User: The target is a DUF7674 domain-containing protein from Neisseriaceae: MNYDQFLNKIKGISLISLSIDKFISEWGDDLPVMLFGEIGKTIVNNLSNFSINECNDIFAYIEEGMLSGEELLKNCIATGLLESMYNSSQKENNWLNINNMLDPLSRQYVDEWINIGE

The starting nanobody, numbered sequentially, is: QLQLQESGPGLVKPSETLSLTCTVSGGSVGSGFLTWSWIRQPPGKGLEWIGHIYHGGITEYNPSLKNRVTISVDTSKNQFSLKLSSVTAADTAVYYCARWRLFKGEIESRGQGTLVTVSS

Predicted structure:
Amino acid sequence: MNYDQFLNKIKGISLISLSIDKFISEWGDDLPVMLFGEIGKTIVNNLSNFSINECNDIFAYIEEGMLSGEELLKNCIATGLLESMYNSSQKENNWLNINNMLDPLSRQYVDEWINIGE
Amino acid sequence: QLQLQESGPGLVKPSETLSLTCTVSGGSVGSGFLTWSWIRQPPGKGLEWIGHIYHGGITEYNPSLKNRVTISVDTSKNQFSLKLSSVTAADTAVYYCARWRLFKGEIESRGQGTLVTVSS
């Protein structure tokens, strides 16, 4: 899976597509890691507004990108999306819910990232 | 334990290129999960993000500066660098190198800063 394929899949979810379009109109399309940070924030802030199928798709796409994504996509998911999800979920007090929805590779990344700098 | 130190000229002439280097100790600049940043503070103003370099060599730059900025890494010297071309008096600032996690909104580690004056 490459960067464009992931974006096309996740833009099938209207709240995320709106957030992507707004980010690009404000900042342009030349900040892929920061865009993925905005996607992560959008997911956390709107978690209760997604359908069950949308939630399943979101977290499946994230894990698929971490497993078989090209290097650009993996960096955008890991550094942008997953780190942003952790930080936003601390403010929303819903980390337990987010963590329970993360699949093994995505969860492992966040656990390692939290402990970095020791 | 992680330490960052800026180095480079304190005075740059207008239209020339500002060039700074950050030497990292207590960690490897090439390690995964790490993002290396340049930020600056113009006199009497707040901090301004210049850009980042991520693991894998991906760079992202402030859109207001992106046509003039290059950030690069030299793993053999454990350094990362900033080049800012075509400088004007508006580029006078204290420049900091930093380890920064974008989405925390806080600088995790940074150097002491180095003043660069652009003087005509």

Model: All structures and binding effects here are predicted, not measured.

User: Does changing binder glutamate 60 to tyrosine and arginine 101 to asparagine match, exceed or fall short of the starting template's binding?

Model: It falls far short in the prediction. Binder Glu60 normally hydrogen-bonds to the backbone of target Val33 and Met34, while Arg101 rests against target Trp113. The mutant cannot be placed reliably, perhaps because these anchors are gone.

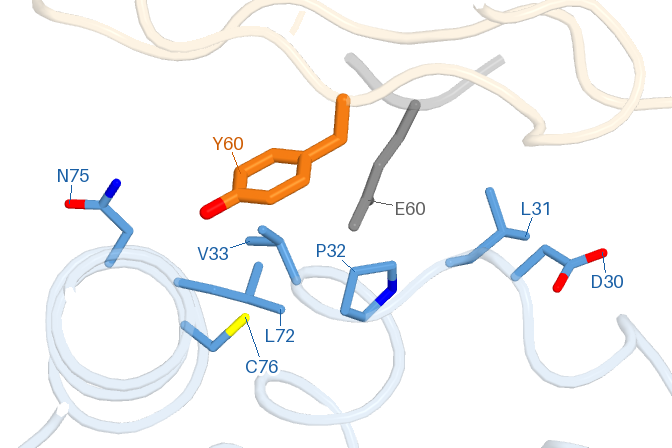
Glutamate 60 (gray) to tyrosine (orange), with target residues including Leu31, Pro32 and Val33 in blue. Dashes in these pictures mark polar contacts in a single prediction; the text counts only contacts that most of the models share.

User: Weaker or stronger: phenylalanine 33 to histidine with leucine 34 to isoleucine?

Model: Neither, as modelled, so the template stays. These CDR1 residues still cover target Tyr109 and Ile116, which may suffice despite losing contact with target Glu112.

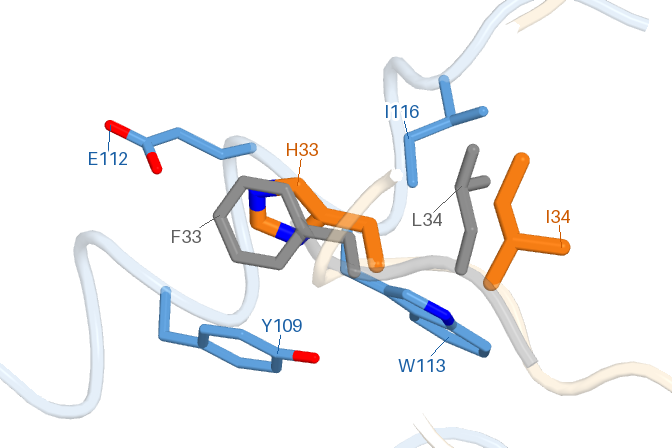
Phenylalanine 33 to histidine and leucine 34 to isoleucine, by target Tyr109 and Ile116.

User: Is binding lost with tyrosine 54 to valine and phenylalanine 103 to glycine?

Model: No, predicted binding improves, and this becomes the template. Binder Val54 keeps tyrosine's contacts with target Val33 and Thr79. Gly103 gives up the ring's packing around target Met34 and Gly80, while binder Arg101 gains target Asn87. Less bulk may let CDR3 settle better.

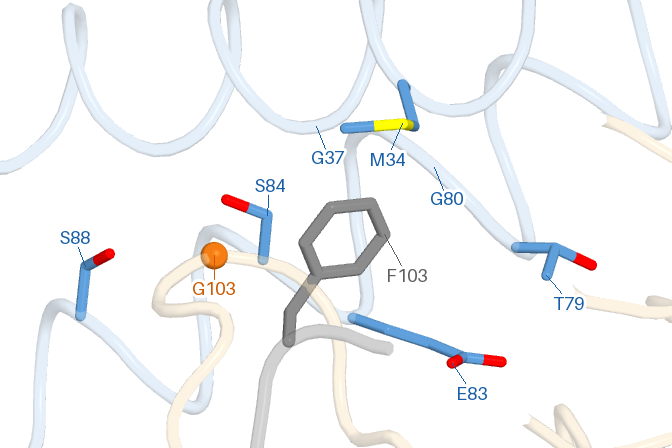
Phenylalanine 103 to glycine, by target Met34, Gly37, Gly80 and Ser84.

User: Should isoleucine 58 to serine with leucine 102 to asparagine be avoided?

Model: Yes, predicted binding drops sharply, with no dependable pose. Binder Ile58 lies against target Val33 and Asn75, and Leu102 against target Gly80 and Ser84. Polar replacements probably pack poorly there.

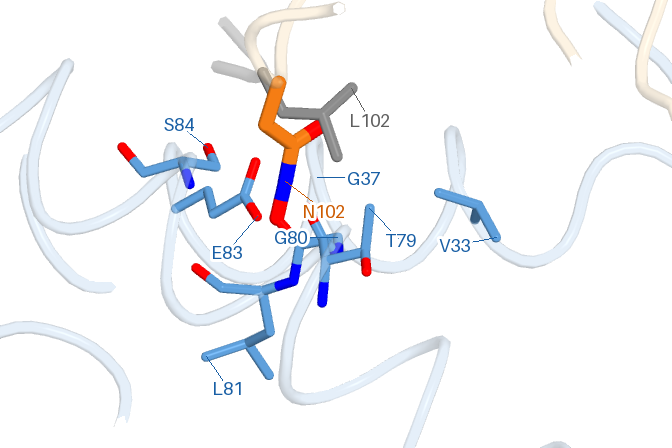
Leucine 102 to asparagine, by target Gly80 and Ser84.

User: How does tyrosine 61 to methionine, with arginine 101 to glutamate and lysine 104 to glutamine, compare with the template?

Model: Its predicted binding falls short. Binder Gln104 removes a like-charge pairing with target Lys91 and hydrogen-bonds to target Ser88, but Glu101 loses target Trp113, which may cost more. Binder position 61 only grazes target Leu31 either way.

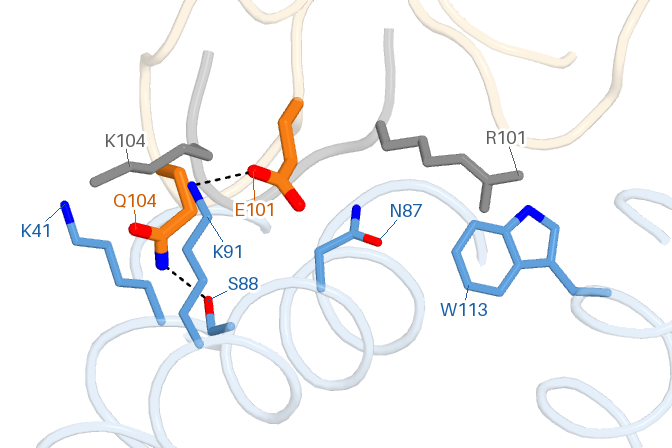
Lysine 104 to glutamine and arginine 101 to glutamate, by target Lys91 and Trp113.

User: Weaker or stronger: leucine 34 to tyrosine, tryptophan 100 to serine and leucine 102 to phenylalanine?

Model: Much stronger in the prediction, making this the template. Binder Phe102 trades leucine's contacts with target Ser84 and Asn87 for Val33, Met34 and Thr79, keeping Gly80. Its ring may replace the hydrophobic cover that binder Trp100 gave target Met34. Binder Tyr34 keeps target Ile116, and the Gly103 backbone gains a hydrogen bond to target Glu83. No single change can take the credit.

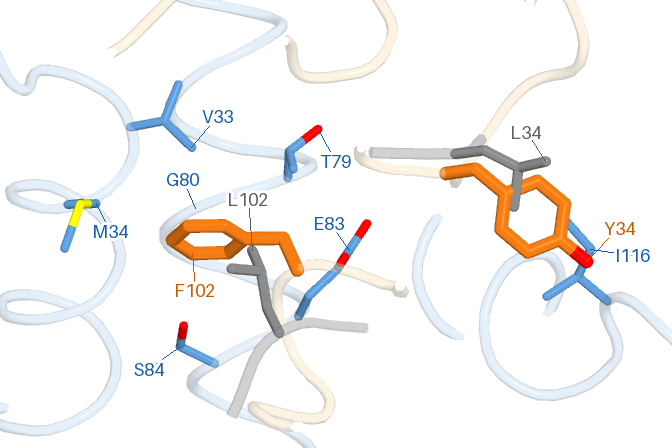
Leucine 102 to phenylalanine and leucine 34 to tyrosine, by target Met34 and Ile116, with the old binder overlaid on the new pose.

User: Is binding lost with phenylalanine 33 to isoleucine and isoleucine 58 to phenylalanine?

Model: Yes, computed binding declines steeply. Binder Phe33 spans target Tyr109, Glu112, Trp113 and Ile116, whereas isoleucine reaches only the last. Binder Phe58 also leaves target Val33 for the more polar Glu71 and Asn75.

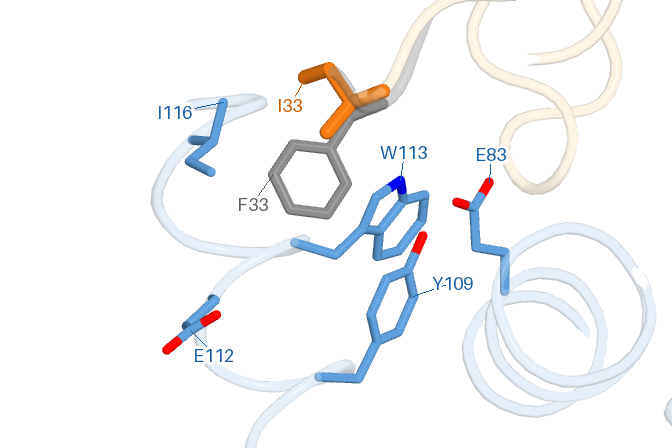
Phenylalanine 33 to isoleucine, by target Tyr109, Trp113 and Ile116.

User: Should glycine 56 to alanine with arginine 101 to glycine be avoided?

Model: Yes, expected binding drops greatly. Binder Arg101 lies along target Trp113 and Ile116 and hydrogen-bonds to the latter's backbone, all lost with glycine. Binder position 56 loses only a glancing contact with target Asn75.

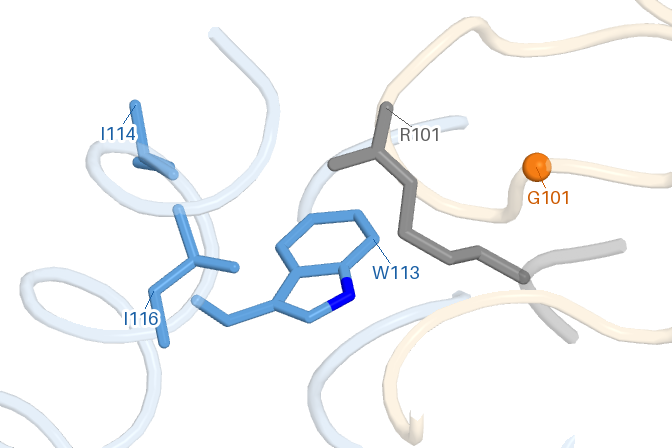
Arginine 101 to glycine, by target Trp113 and Ile116.

User: Does phenylalanine 33 to tyrosine with phenylalanine 102 to leucine match, exceed or trail the template?

Model: It trails far behind in predicted binding. Binder Tyr33 adds hydrogen bonds to target Glu112 and Trp113, but Leu102 leaves the target's Val33 and Met34 patch for polar Glu83 and Asn87, probably a poor exchange for a hydrophobic side chain.

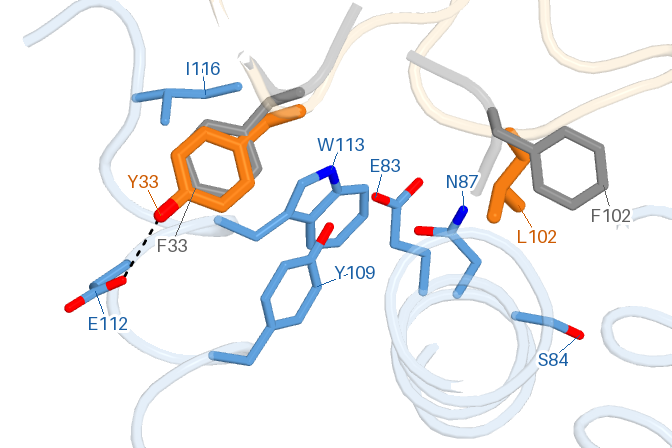
Phenylalanine 33 to tyrosine and phenylalanine 102 to leucine, by target Glu83 and Glu112.

User: Weaker or stronger: histidine 55 to arginine, glutamate 60 to phenylalanine and arginine 101 to isoleucine?

Model: Far weaker as predicted, with no trustworthy placement. All three original residues make hydrogen bonds, binder His55 to target Thr79 and Tyr109 and the others to the target backbone. Phenylalanine and isoleucine side chains cannot supply these.

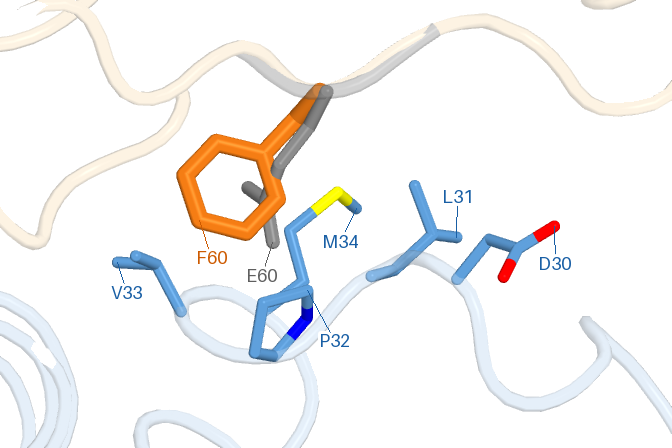
Glutamate 60 to phenylalanine, overlaid on the earlier pose, by target Val33 and Met34.

User: Is binding lost with tyrosine 34 to isoleucine and glycine 103 to phenylalanine?

Model: Yes, modelled binding falls sharply. Binder Ile34 only brushes target Ile116. Phe103 reaches target Met34 but lacks glycine's backbone hydrogen bonds to target Glu83 and Asn87, suggesting that its bulk displaces the loop.

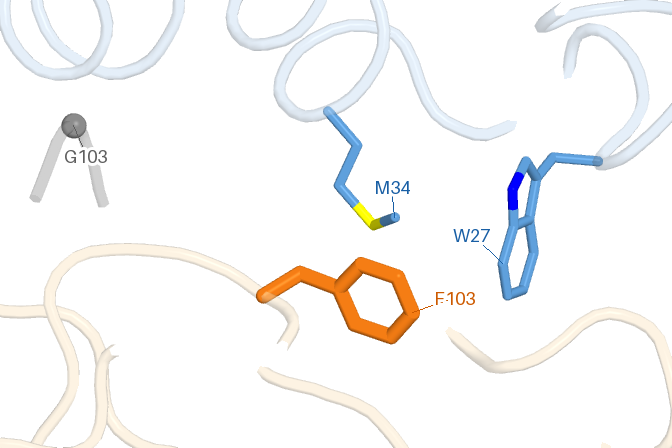
Glycine 103 to phenylalanine, by target Trp27 and Met34, with the old binder overlaid on the new pose.

User: Should valine 54 to tyrosine, with phenylalanine 102 to leucine and glycine 103 to phenylalanine, be avoided?

Model: Yes, predicted binding drops heavily. Binder Tyr54 keeps valine's partners, but Leu102 scarcely reaches target Val33 and Met34. Phe103 settles against target Gly37 and Gly80, without the hydrogen bond to target Glu83.

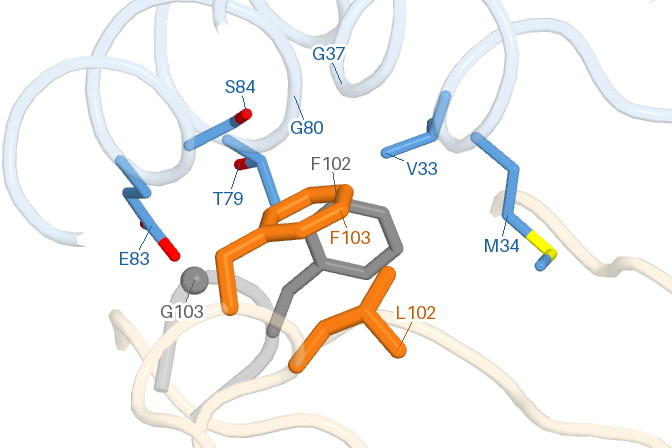
Glycine 103 to phenylalanine and phenylalanine 102 to leucine, by target Met34 and Glu83.

User: How does glycine 32 to alanine, with phenylalanine 33 to tryptophan and tyrosine 34 to tryptophan, compare?

Model: It retains the predicted binding, and the template stays. Both tryptophans keep their predecessors' contacts, so the target surface around Ile116 appears to accept larger rings. Binder Ala32 makes no lasting contact.

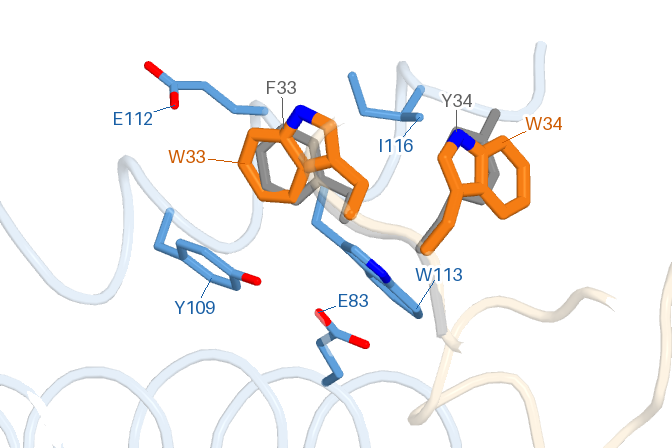
Phenylalanine 33 and tyrosine 34 to tryptophan, by target Trp113 and Ile116.

User: Weaker or stronger: phenylalanine 33 to lysine, valine 54 to phenylalanine and phenylalanine 102 to glycine?

Model: Neither, by prediction, and the template is kept. Ring packing at binder positions 33 and 102 disappears, but the pose shifts. Lys33 hydrogen-bonds to the backbone of target Ile114 and Ile116, and binder Tyr34 to target Glu118, possibly compensating. Binder Phe54 keeps valine's partners.

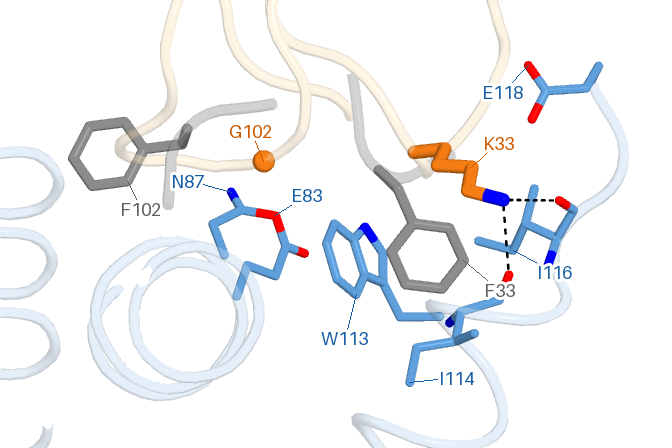
Phenylalanine 33 to lysine and phenylalanine 102 to glycine, by target Glu83 and Ile116, with the old binder overlaid on the new pose.

User: Is binding lost with phenylalanine 33 to methionine, glutamate 60 to phenylalanine and glycine 103 to valine?

Model: Yes, computed binding declines greatly, and no reliable pose emerges. The mutant probably disturbs aromatic packing in CDR1 and hydrogen bonds in CDR2 and CDR3 at once.

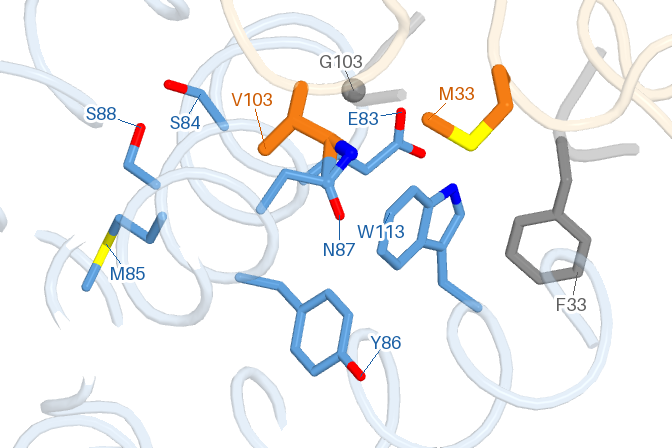
Glycine 103 to valine and phenylalanine 33 to methionine, by target Glu83, Asn87 and Trp113.

User: Should glycine 32 to valine with histidine 55 to isoleucine be avoided?

Model: Yes, expected binding drops. Binder Ile55 touches target Asn75 and Thr79 but cannot make histidine's hydrogen bonds to target Thr79 and Tyr109. Binder Val32 loses glycine's faint contact with target Ile116.

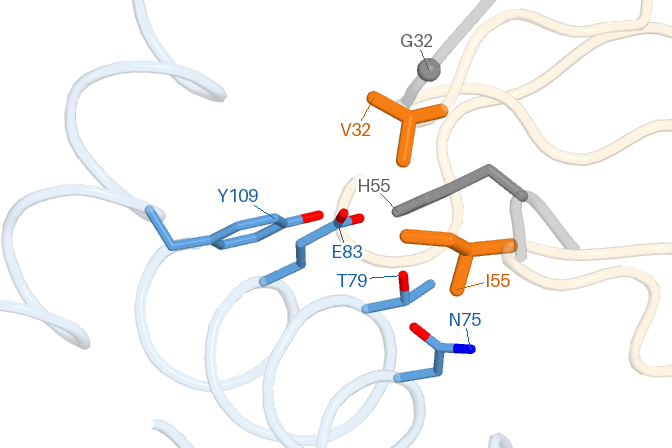
Histidine 55 to isoleucine and glycine 32 to valine, with target Thr79 and Tyr109.

User: Does phenylalanine 102 to leucine with glycine 103 to phenylalanine match, exceed or trail the template?

Model: It trails in predicted binding. Binder Leu102 merely skims target Val33, and Phe103 gains packing but loses both backbone hydrogen bonds. The same pair fares worse with binder Tyr54, suggesting that valine suits this background better.

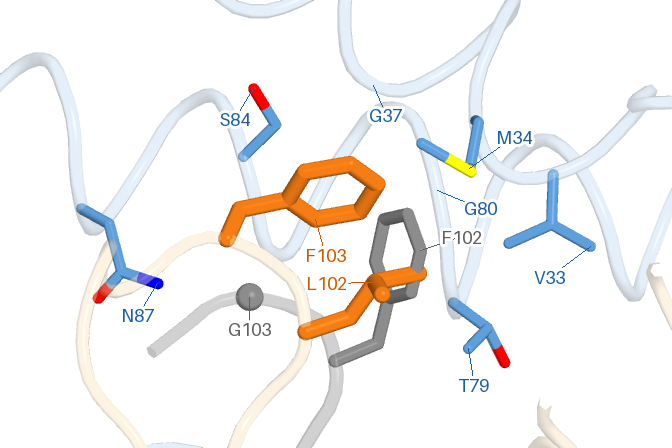
Glycine 103 to phenylalanine and phenylalanine 102 to leucine, by target Val33, Gly80 and Asn87.

User: Which design is best overall?

Model: The template carrying Tyr34, Val54, Ser100, Phe102 and Gly103 has a confidently modelled interface and is predicted to bind far better than the start: QLQLQESGPGLVKPSETLSLTCTVSGGSVGSGFYTWSWIRQPPGKGLEWIGHIVHGGITEYNPSLKNRVTISVDTSKNQFSLKLSSVTAADTAVYYCARSRFGKGEIESRGQGTLVTVSS

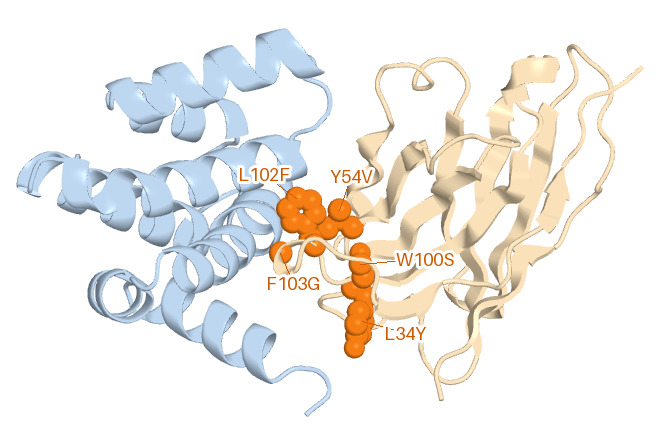
The final complex, with the target pale blue, the binder pale orange and changed side chains as orange spheres.

User: What does this target want from a binder?

Model: The predictions favor aromatic rings at binder positions 33 and 34, covering the target surface from Tyr109 to Ile116, and phenylalanine at 102 against target Val33, Met34, Thr79 and Gly80. Next door they favor binder Gly103, whose backbone bonds to target Glu83 and Asn87. Binder Val54 and Ile58 add hydrophobic packing around target Val33.

They also favor keeping the binder's polar anchors: His55 for target Thr79 and Tyr109, Glu60 for the backbone of target Val33 and Met34, and Arg101 for target Trp113 and Ile116. They argue against replacing those anchors, adding bulk at 103, or removing the rings at 33 and 102, although one shifted pose tolerates losing both. Because the changes come in groups, these individual preferences remain inferences.